Researcher: The target is a winged helix DNA-binding protein from the Terrabacteria group, possibly just one domain of it: MKQDQQIAQWLELTQYVHYIETMMEKSLRQQYNLSLKEFYVLYEINNAQGNKYKINDLIKVVDLSQSAMSRLINRLESFSPSYVTRNECLEDHRAMYIYLTEAGSEIINDASNTYANLLEKVDFNHMRQLTQDSKSEA

The starting design is a minibinder of 79 residues: NLRRLLELLESTFRELEQYINNAAGAYADDDDDDDDDDDDDGVTFNIGGQSYTARQMKRILRRLYFALRRLIRRAEAAQ

Co-folded model of the target and the binder:
Amino acid sequence: MKQDQQIAQWLELTQYVHYIETMMEKSLRQQYNLSLKEFYVLYEINNAQGNKYKINDLIKVVDLSQSAMSRLINRLESFSPSYVTRNECLEDHRAMYIYLTEAGSEIINDASNTYANLLEKVDFNHMRQLTQDSKSEA
Amino acid sequence: NLRRLLELLESTFRELEQYINNAAGAYADDDDDDDDDDDDDGVTFNIGGQSYTARQMKRILRRLYFALRRLIRRAEAAQ
Repeated sequence: MKQDQQIAQWLELTQYVHYIETMMEKSLRQQYNLSLKEFYVLYEINNAQGNKYKINDLIKVVDLSQSAMSRLINRLESFSPSYVTRNECLEDHRAMYIYLTEAGSEIINDASNTYANLLEKVDFNHMRQLTQDSKSEA
Repeated sequence: NLRRLLELLESTFRELEQYINNAAGAYADDDDDDDDDDDDDGVTFNIGGQSYTARQMKRILRRLYFALRRLIRRAEAAQ
């Protein structure tokens, strides 16, 4: 009962997050020709040890299907110069990894500043209200 | 304060996850549990006119929590 209201408020928060992400994606596409998911992929690789990431783990973190991830990686490789490369990692059971190029590192560092500036426009108090109201009273 | 918001979100996420787990186990009732996974649960949650299994609901809540955590931590770092 109370938890059902909490779940409903949490789902409403999903809509607000979608709005925020749509705004961010519009800006990233206009300035860098990147989707938001492409930005998050580059972001994760850039922060990972060795600037590389096992593709199967990346799928889980970015919440994409395997086919959507494959298309996304193909697009990141299609930039000139390419932002990523993929290769098998023999030390890890020949798992496929995606590696950040120097150009990819440069673009993600620049796009991360834009992303941070967009975060300043997010109304975190609204998020707090949606979360707290689900816990309040009835 | 963004740190308190993150703490609130984490606390809420854990409470909701536990609630969903308990509801799935309560329909298995008694003591028995499932056992399989949760597709089993045949238990569904009807929210906003849509029906979700326990596994689907937990996946949605977990993804939302980590998305919010990412947004908030990046915003906190920018301060």

Where does it sit?

Modeller: Its first helix lies along the target's N-terminal helix, from Q3 to W10, and reaches the target's F124 to Q132. A binder strand meets the target's I7, A8 and L11. The binder's second helix runs from the target's W10 toward Y40, Y43 and Y115. All structures here are computed, and every outcome comes from comparing predicted interfaces, not from measurement.

Researcher: What do F13Y, I47V and L64Y do together?

Modeller: Predicted binding is essentially unchanged, so the starting design stays. The smaller V47, on the strand, loses the target's I7, which the binder's F45 picks up. Y64, in the second helix, trades the target's W10 and L13 for T14 and H18, while Y13 still touches W10.

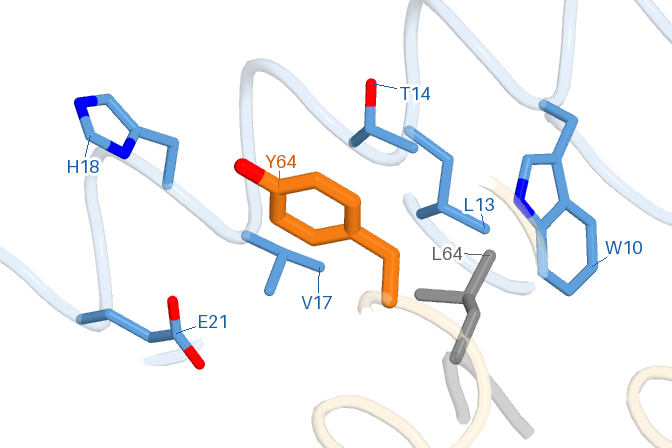
L64Y is shown near the target's W10, T14, V17 and H18, with the old side chain gray, the new one orange and target residues blue. Throughout, dashed lines are the polar contacts of just the one model drawn; only those that persist from model to model count as bonds in the text.

Researcher: And T12Q, in the first helix?

Modeller: It is expected to help, and becomes the best design so far. Threonine only rests against the target's W10. Glutamine keeps that contact, touches the target's T131, and hydrogen-bonds to both W10 and the T131 backbone. Its longer reach and amide tip probably account for the gain.

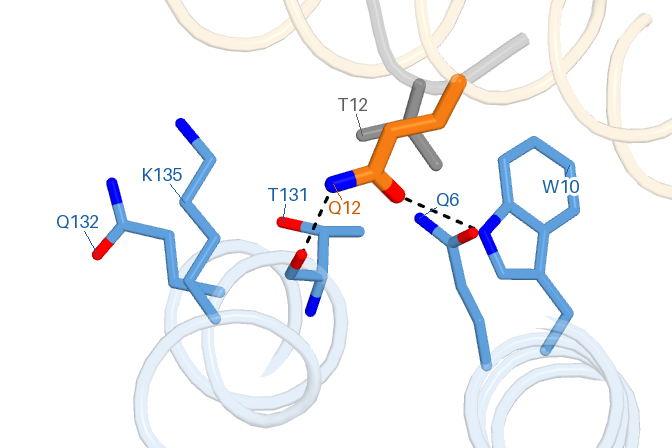
T12Q is shown with the target's Q6, W10 and T131.

Researcher: What about Q12E, Y52H, Y65K and A78K?

Modeller: Predicted binding is far weaker, and the mutant is dropped. It has no reliable placement, so its contacts cannot be read. Charges replace binder residues 12 and 65, both beside the target's W10, and glutamate lacks glutamine's hydrogen-bond donor. That could matter, but no single change can be blamed.

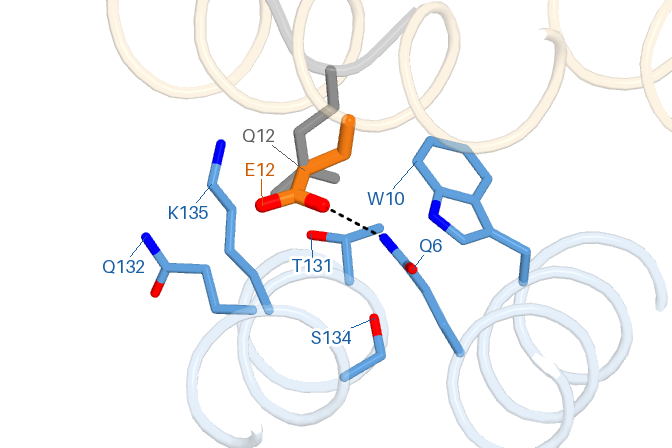
Q12E is shown with the target's Q6, W10 and T131.

Researcher: How does the mutant with Q12G, E15L, I20W and I47M fare?

Modeller: It is far inferior by the score, again with an uncertain position on the target. Glycine removes the hydrogen-bonding side chain at 12 and tends to loosen helices. Both replaced isoleucines were touching the target's I7, where a bulky tryptophan may not fit.

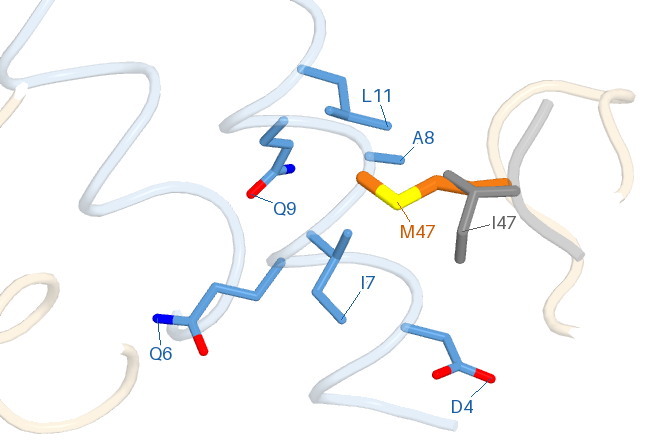
I47M is shown near the target's D4, I7, A8 and L11, with the mutant laid onto the earlier design's pose.

Researcher: What happens with N1S, L5F, L16M and F66V?

Modeller: This mutant is predicted to bind more tightly, and all four changes carry forward. In the first helix, F5 keeps the target's M127 and R128 but leaves F124, and M16 keeps Q6, I7 and W10 but leaves Q3. The binder's Q12 trades its packing with the target's T131 for Q6. S1 retains a backbone hydrogen bond to the target's R128, and V66 has no consistent partner. These shifts do not clearly explain the gain.

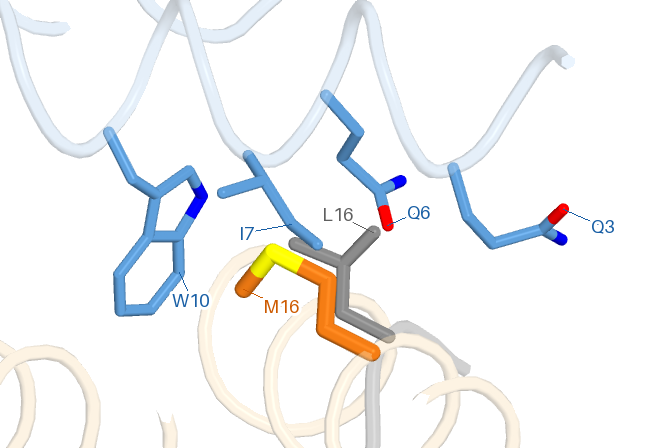
L16M is shown with the target's Q3, Q6, I7 and W10.

Researcher: And F13Y with R70Y and R74G?

Modeller: Predicted binding is improved, making this the best design so far. In the second helix, R70 sat near the target's K37, positive against positive. Y70 removes that pairing, lies against the target's Y40 and E44, and hydrogen-bonds to E44 and, through the backbone, to Y115. G74 gives up a salt bridge to E44 and only grazes the target's Y43, Y115 and L119. Y13 stays on the target's W10. Less repulsion and a better fit at 70 are plausible causes, though the changes are not separated.

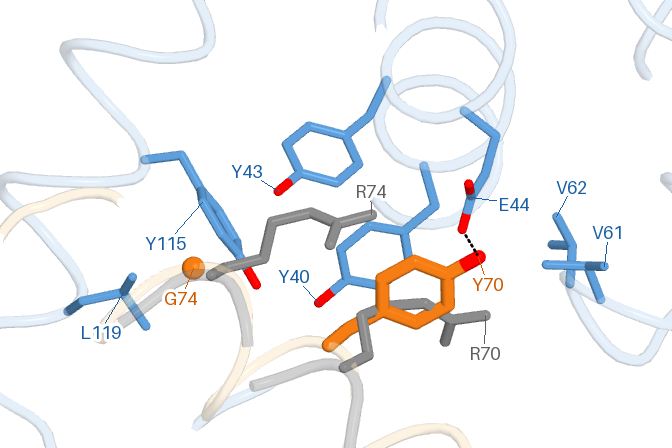
R70Y and R74G are shown with the target's Y40, Y43, E44 and Y115.

Researcher: What does L64F do alone?

Modeller: It is expected to hurt, so leucine stays. Leucine touches the target's W10 and V17, whereas the ring leaves W10 for T14. Shape may be the problem, but tyrosine made a similar shift in a mutant with no net predicted loss, so leaving W10 is not a full explanation.

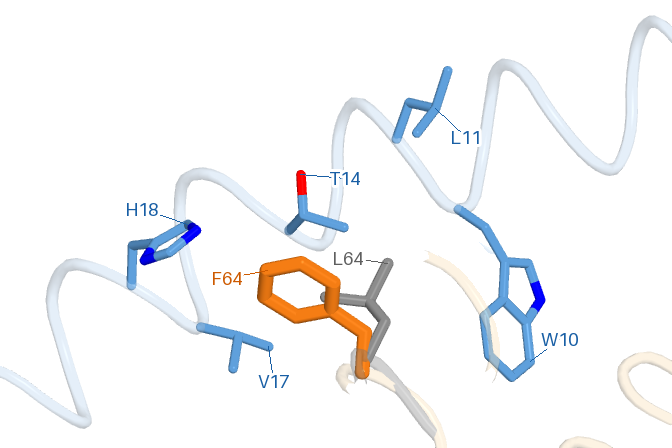
L64F is shown with the target's W10, T14 and V17.

Researcher: How about F5D, Q12L and Y19K, all in the first helix?

Modeller: The mutant is predicted to bind much more weakly. D5 forms a salt bridge with the target's R128 but loses M127. L12 still touches the target's W10 and T131, without the hydrogen bonds. K19 hydrogen-bonds to the target's Q6, abandoning the tyrosine's contacts with M1, Q3, D4 and I7. The new polar links apparently cannot repay those losses.

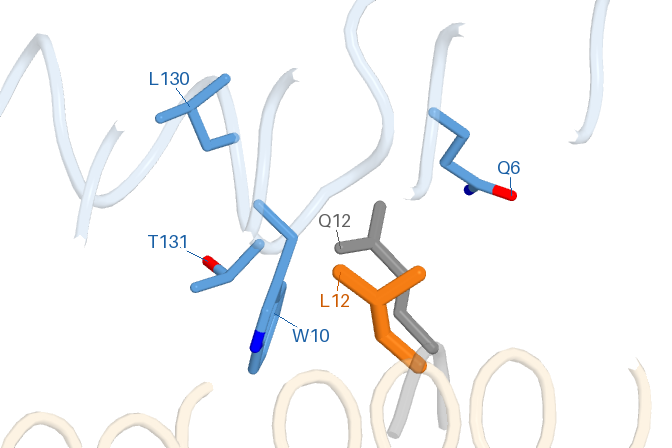
Q12L is shown with the target's Q6, W10 and T131.

Researcher: Does reversing a charge with E7R matter?

Modeller: Predicted binding stays about level, and the change is not kept. Neither side chain at this first-helix position makes lasting contact with the target.

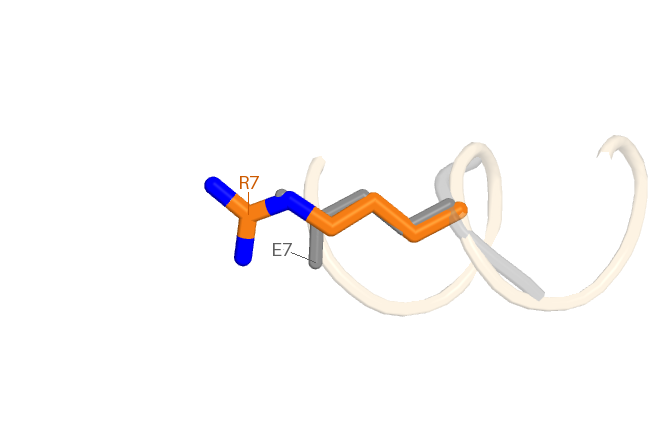
E7R is shown, with no target residue near enough to draw.

Researcher: What comes of Y19I, Y52M and L71M?

Modeller: Predicted binding is reduced. I19 reaches only the target's Q3 and cannot hydrogen-bond to D4. M52, on the second strand, keeps the target's L11. M71, in the second helix, keeps the target's I20, L119 and F124 but loses M24. The tyrosine at 19 is the largest visible loss, though it is not isolated.

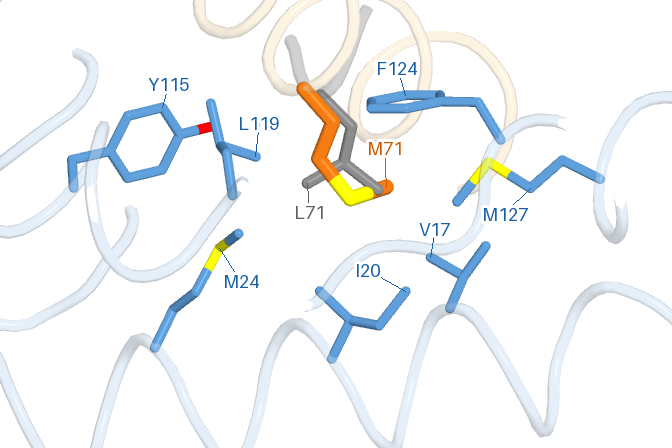
L71M is shown with the target's I20, M24, L119 and F124.

Researcher: And Q12S, Y19K, R73V and G74W?

Modeller: Together they are expected to hurt badly. W74 gains broad contact with the target's F39, Y43, S112, Y115 and L119. However, the short S12 loses its hydrogen bonds, K19 has no regular partner, and V73 drops a salt bridge with the target's E44. Those losses could mask any benefit from the tryptophan.

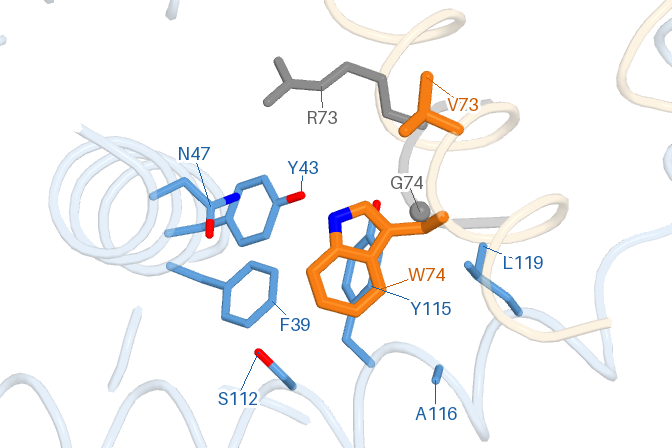
G74W and R73V are shown with the target's F39, Y43, Y115 and L119.

Researcher: What about L2F, L64V and L68Q?

Modeller: There is little difference in predicted binding, and the best design so far stands. F2 reaches the target's F124, and V64 keeps W10 while trading V17 for L13 and T14. Q68 leaves the target's W10 and L13 but hydrogen-bonds to T131. The binder's Q12 loses its hydrogen bond to W10, so that bond seems dispensable here, perhaps offset by new first-helix contacts with T131.

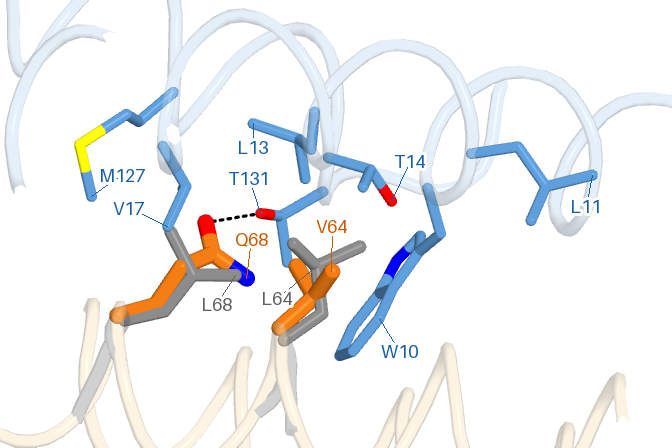
L68Q and L64V are shown with the target's W10, L13, V17 and T131.

Researcher: How do F5L, R62L and L64A compare?

Modeller: They come out about even by the score and are not kept. L5 swaps the target's M127 for F124. L62, in the second helix, loses a salt bridge to the target's D63 and a hydrogen bond to the K60 backbone. A64 still touches the target's W10, and the binder's L68 takes over V17. Neither that salt bridge nor bulk at 64 appears essential.

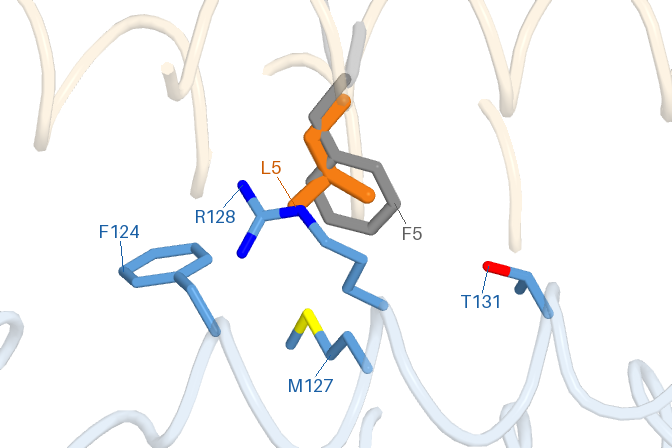
F5L is shown with the target's F124, M127 and R128.

Researcher: And L2F, L8V, L9I and Y52H?

Modeller: Predicted binding hardly moves, so nothing carries forward. I9 keeps the target's W10 and T131, V8 just brushes T131, and H52 loses L11. F2 gains the target's F124 as the binder's I72 loses it, so the exchanges may cancel.

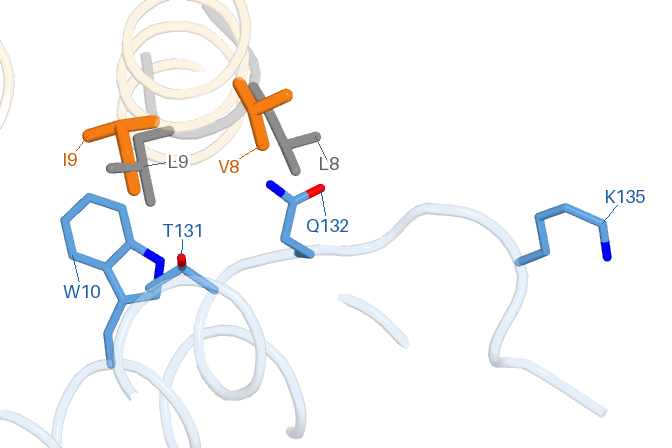
L9I and L8V are shown with the target's W10 and T131.

Researcher: What do L2V, Y13F and Y52F give?

Modeller: Predicted binding is weaker. F13 and F52 each shed a hydroxyl but keep their target partners, W10 and L11. V2 has no steady partner, and the binder's I72 again loses the target's F124, this time without F2 to cover it. The contacts leave the cause unclear.

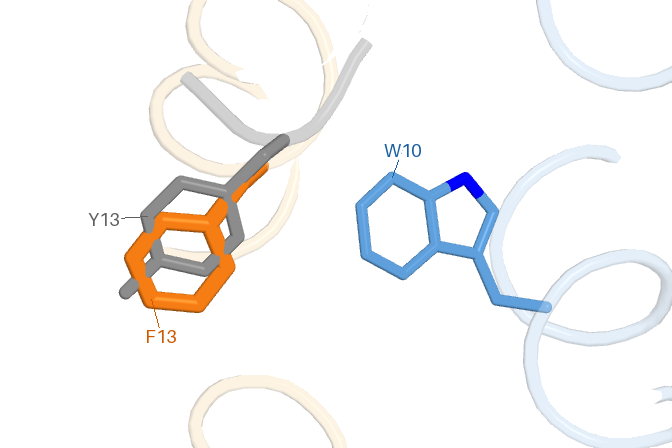
Y13F is shown with the target's W10.

Researcher: What about D34N, M57Q, L61M and L68D?

Modeller: This mutant is far inferior by the score, with no trustworthy bound arrangement. Position 34 is in a loop with no steady target contact, but the others line the second helix. M57 was against the target's I7 and L11, L61 against W10, and L68 against W10, L13 and M127. A charge in that greasy patch is a likely cost, since a mutant with neutral glutamine at 68 held level.

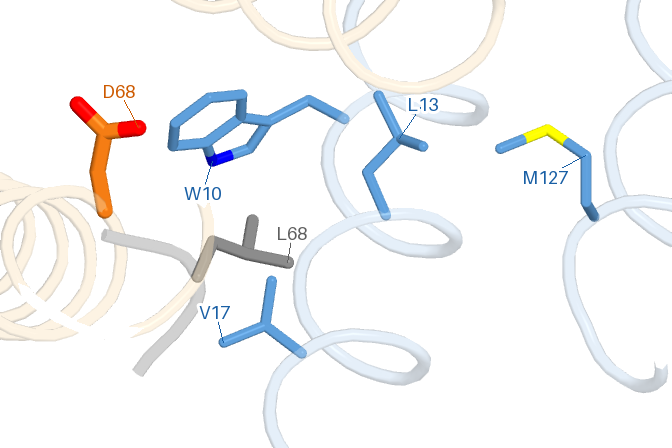
L68D is shown with the target's W10, L13, V17 and M127.

Researcher: And Y13A, M16W and D34S?

Modeller: Predicted binding is sharply reduced. A13 and W16 keep their target partners, including W10, and S34 has none. Nearby, though, the binder's Y19 loses the target's D4, and Q12 loses Q6. Shrinking one side chain and enlarging another a turn away may reseat the first helix.

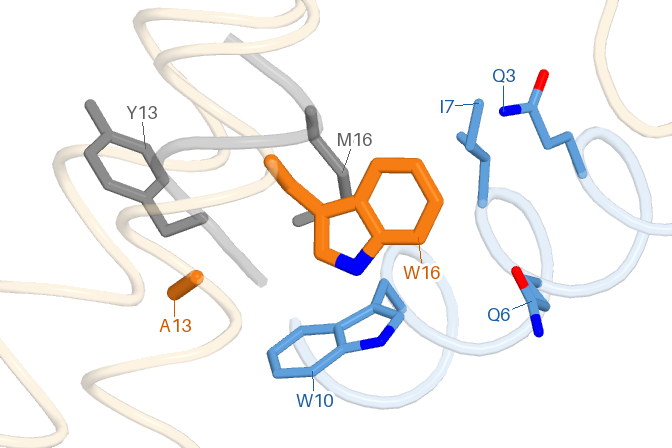
M16W and Y13A are shown with the target's Q6, I7 and W10.

Researcher: What does D30A do?

Modeller: It leaves predicted binding much the same and is not adopted. The position is in the binder's acidic loop, and neither residue settles against the target.

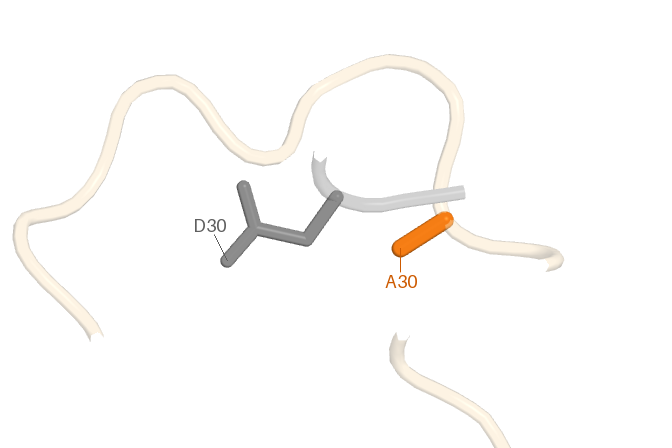
D30A is shown with the old binder laid onto the new pose and no target residue near enough to draw.

Researcher: And S1N, L9I and D33S?

Modeller: No clear gain or loss is predicted, so the best design so far remains. N1 skims the target's R128 as serine did, I9 keeps W10 and T131, and S33 has no stable contact. The binder's L68 loses the target's M127 without evident cost.

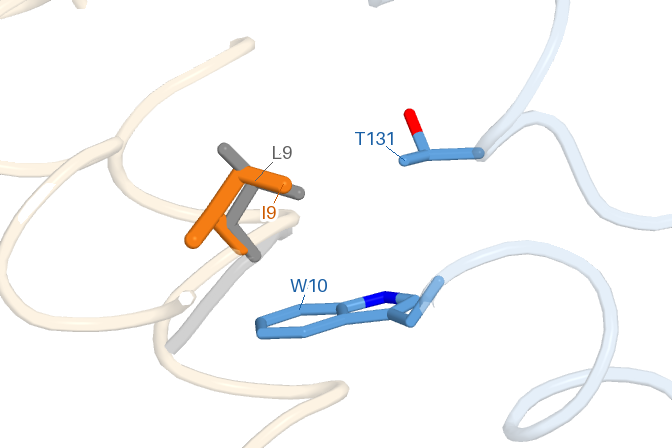
L9I is shown with the target's W10 and T131.

Researcher: Which design is best overall?

Modeller: The one carrying N1S, L5F, T12Q, F13Y, L16M, F66V, R70Y and R74G. It is predicted to bind far more tightly than the start, and its modelled interface is confident.

Its sequence is: SLRRFLELLESQYREMEQYINNAAGAYADDDDDDDDDDDDDGVTFNIGGQSYTARQMKRILRRLYVALRYLIRGAEAAQ

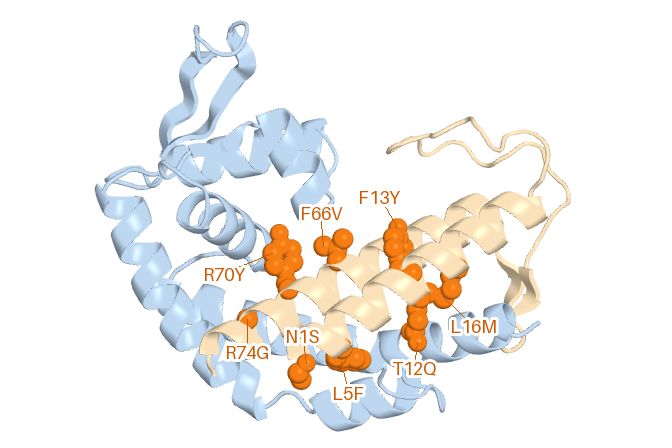
The whole final complex is shown with the target pale blue, the binder pale orange and the side chains that differ from the start as orange spheres.

Researcher: So what does this target want from a binder?

Modeller: The predictions favor surrounding the target's W10 with hydrophobic and aromatic side chains, here the binder's L9, Y13, M16, L61, L64, Y65 and L68. Glutamine at binder position 12 adds hydrogen bonds and is the only gain traced to a single change. The binder's I20, I47 and M57 cover the target's I7, while F5, L71 and I72 cover the hydrophobic patch around the target's F124 and M127.

At the edges, they favor tyrosine at binder position 19, by the target's D4, and at 70, by the target's Y40 and E44, though that evidence comes from combined changes. Small or medium aliphatic side chains suit binder position 64, and the changes at 7, 30 and 33 appear neutral.

They argue against phenylalanine at 64 and, less directly, against replacing Q12 or Y19, pairing a small residue at 13 with a bulky one at 16, or putting charges beside the target's W10.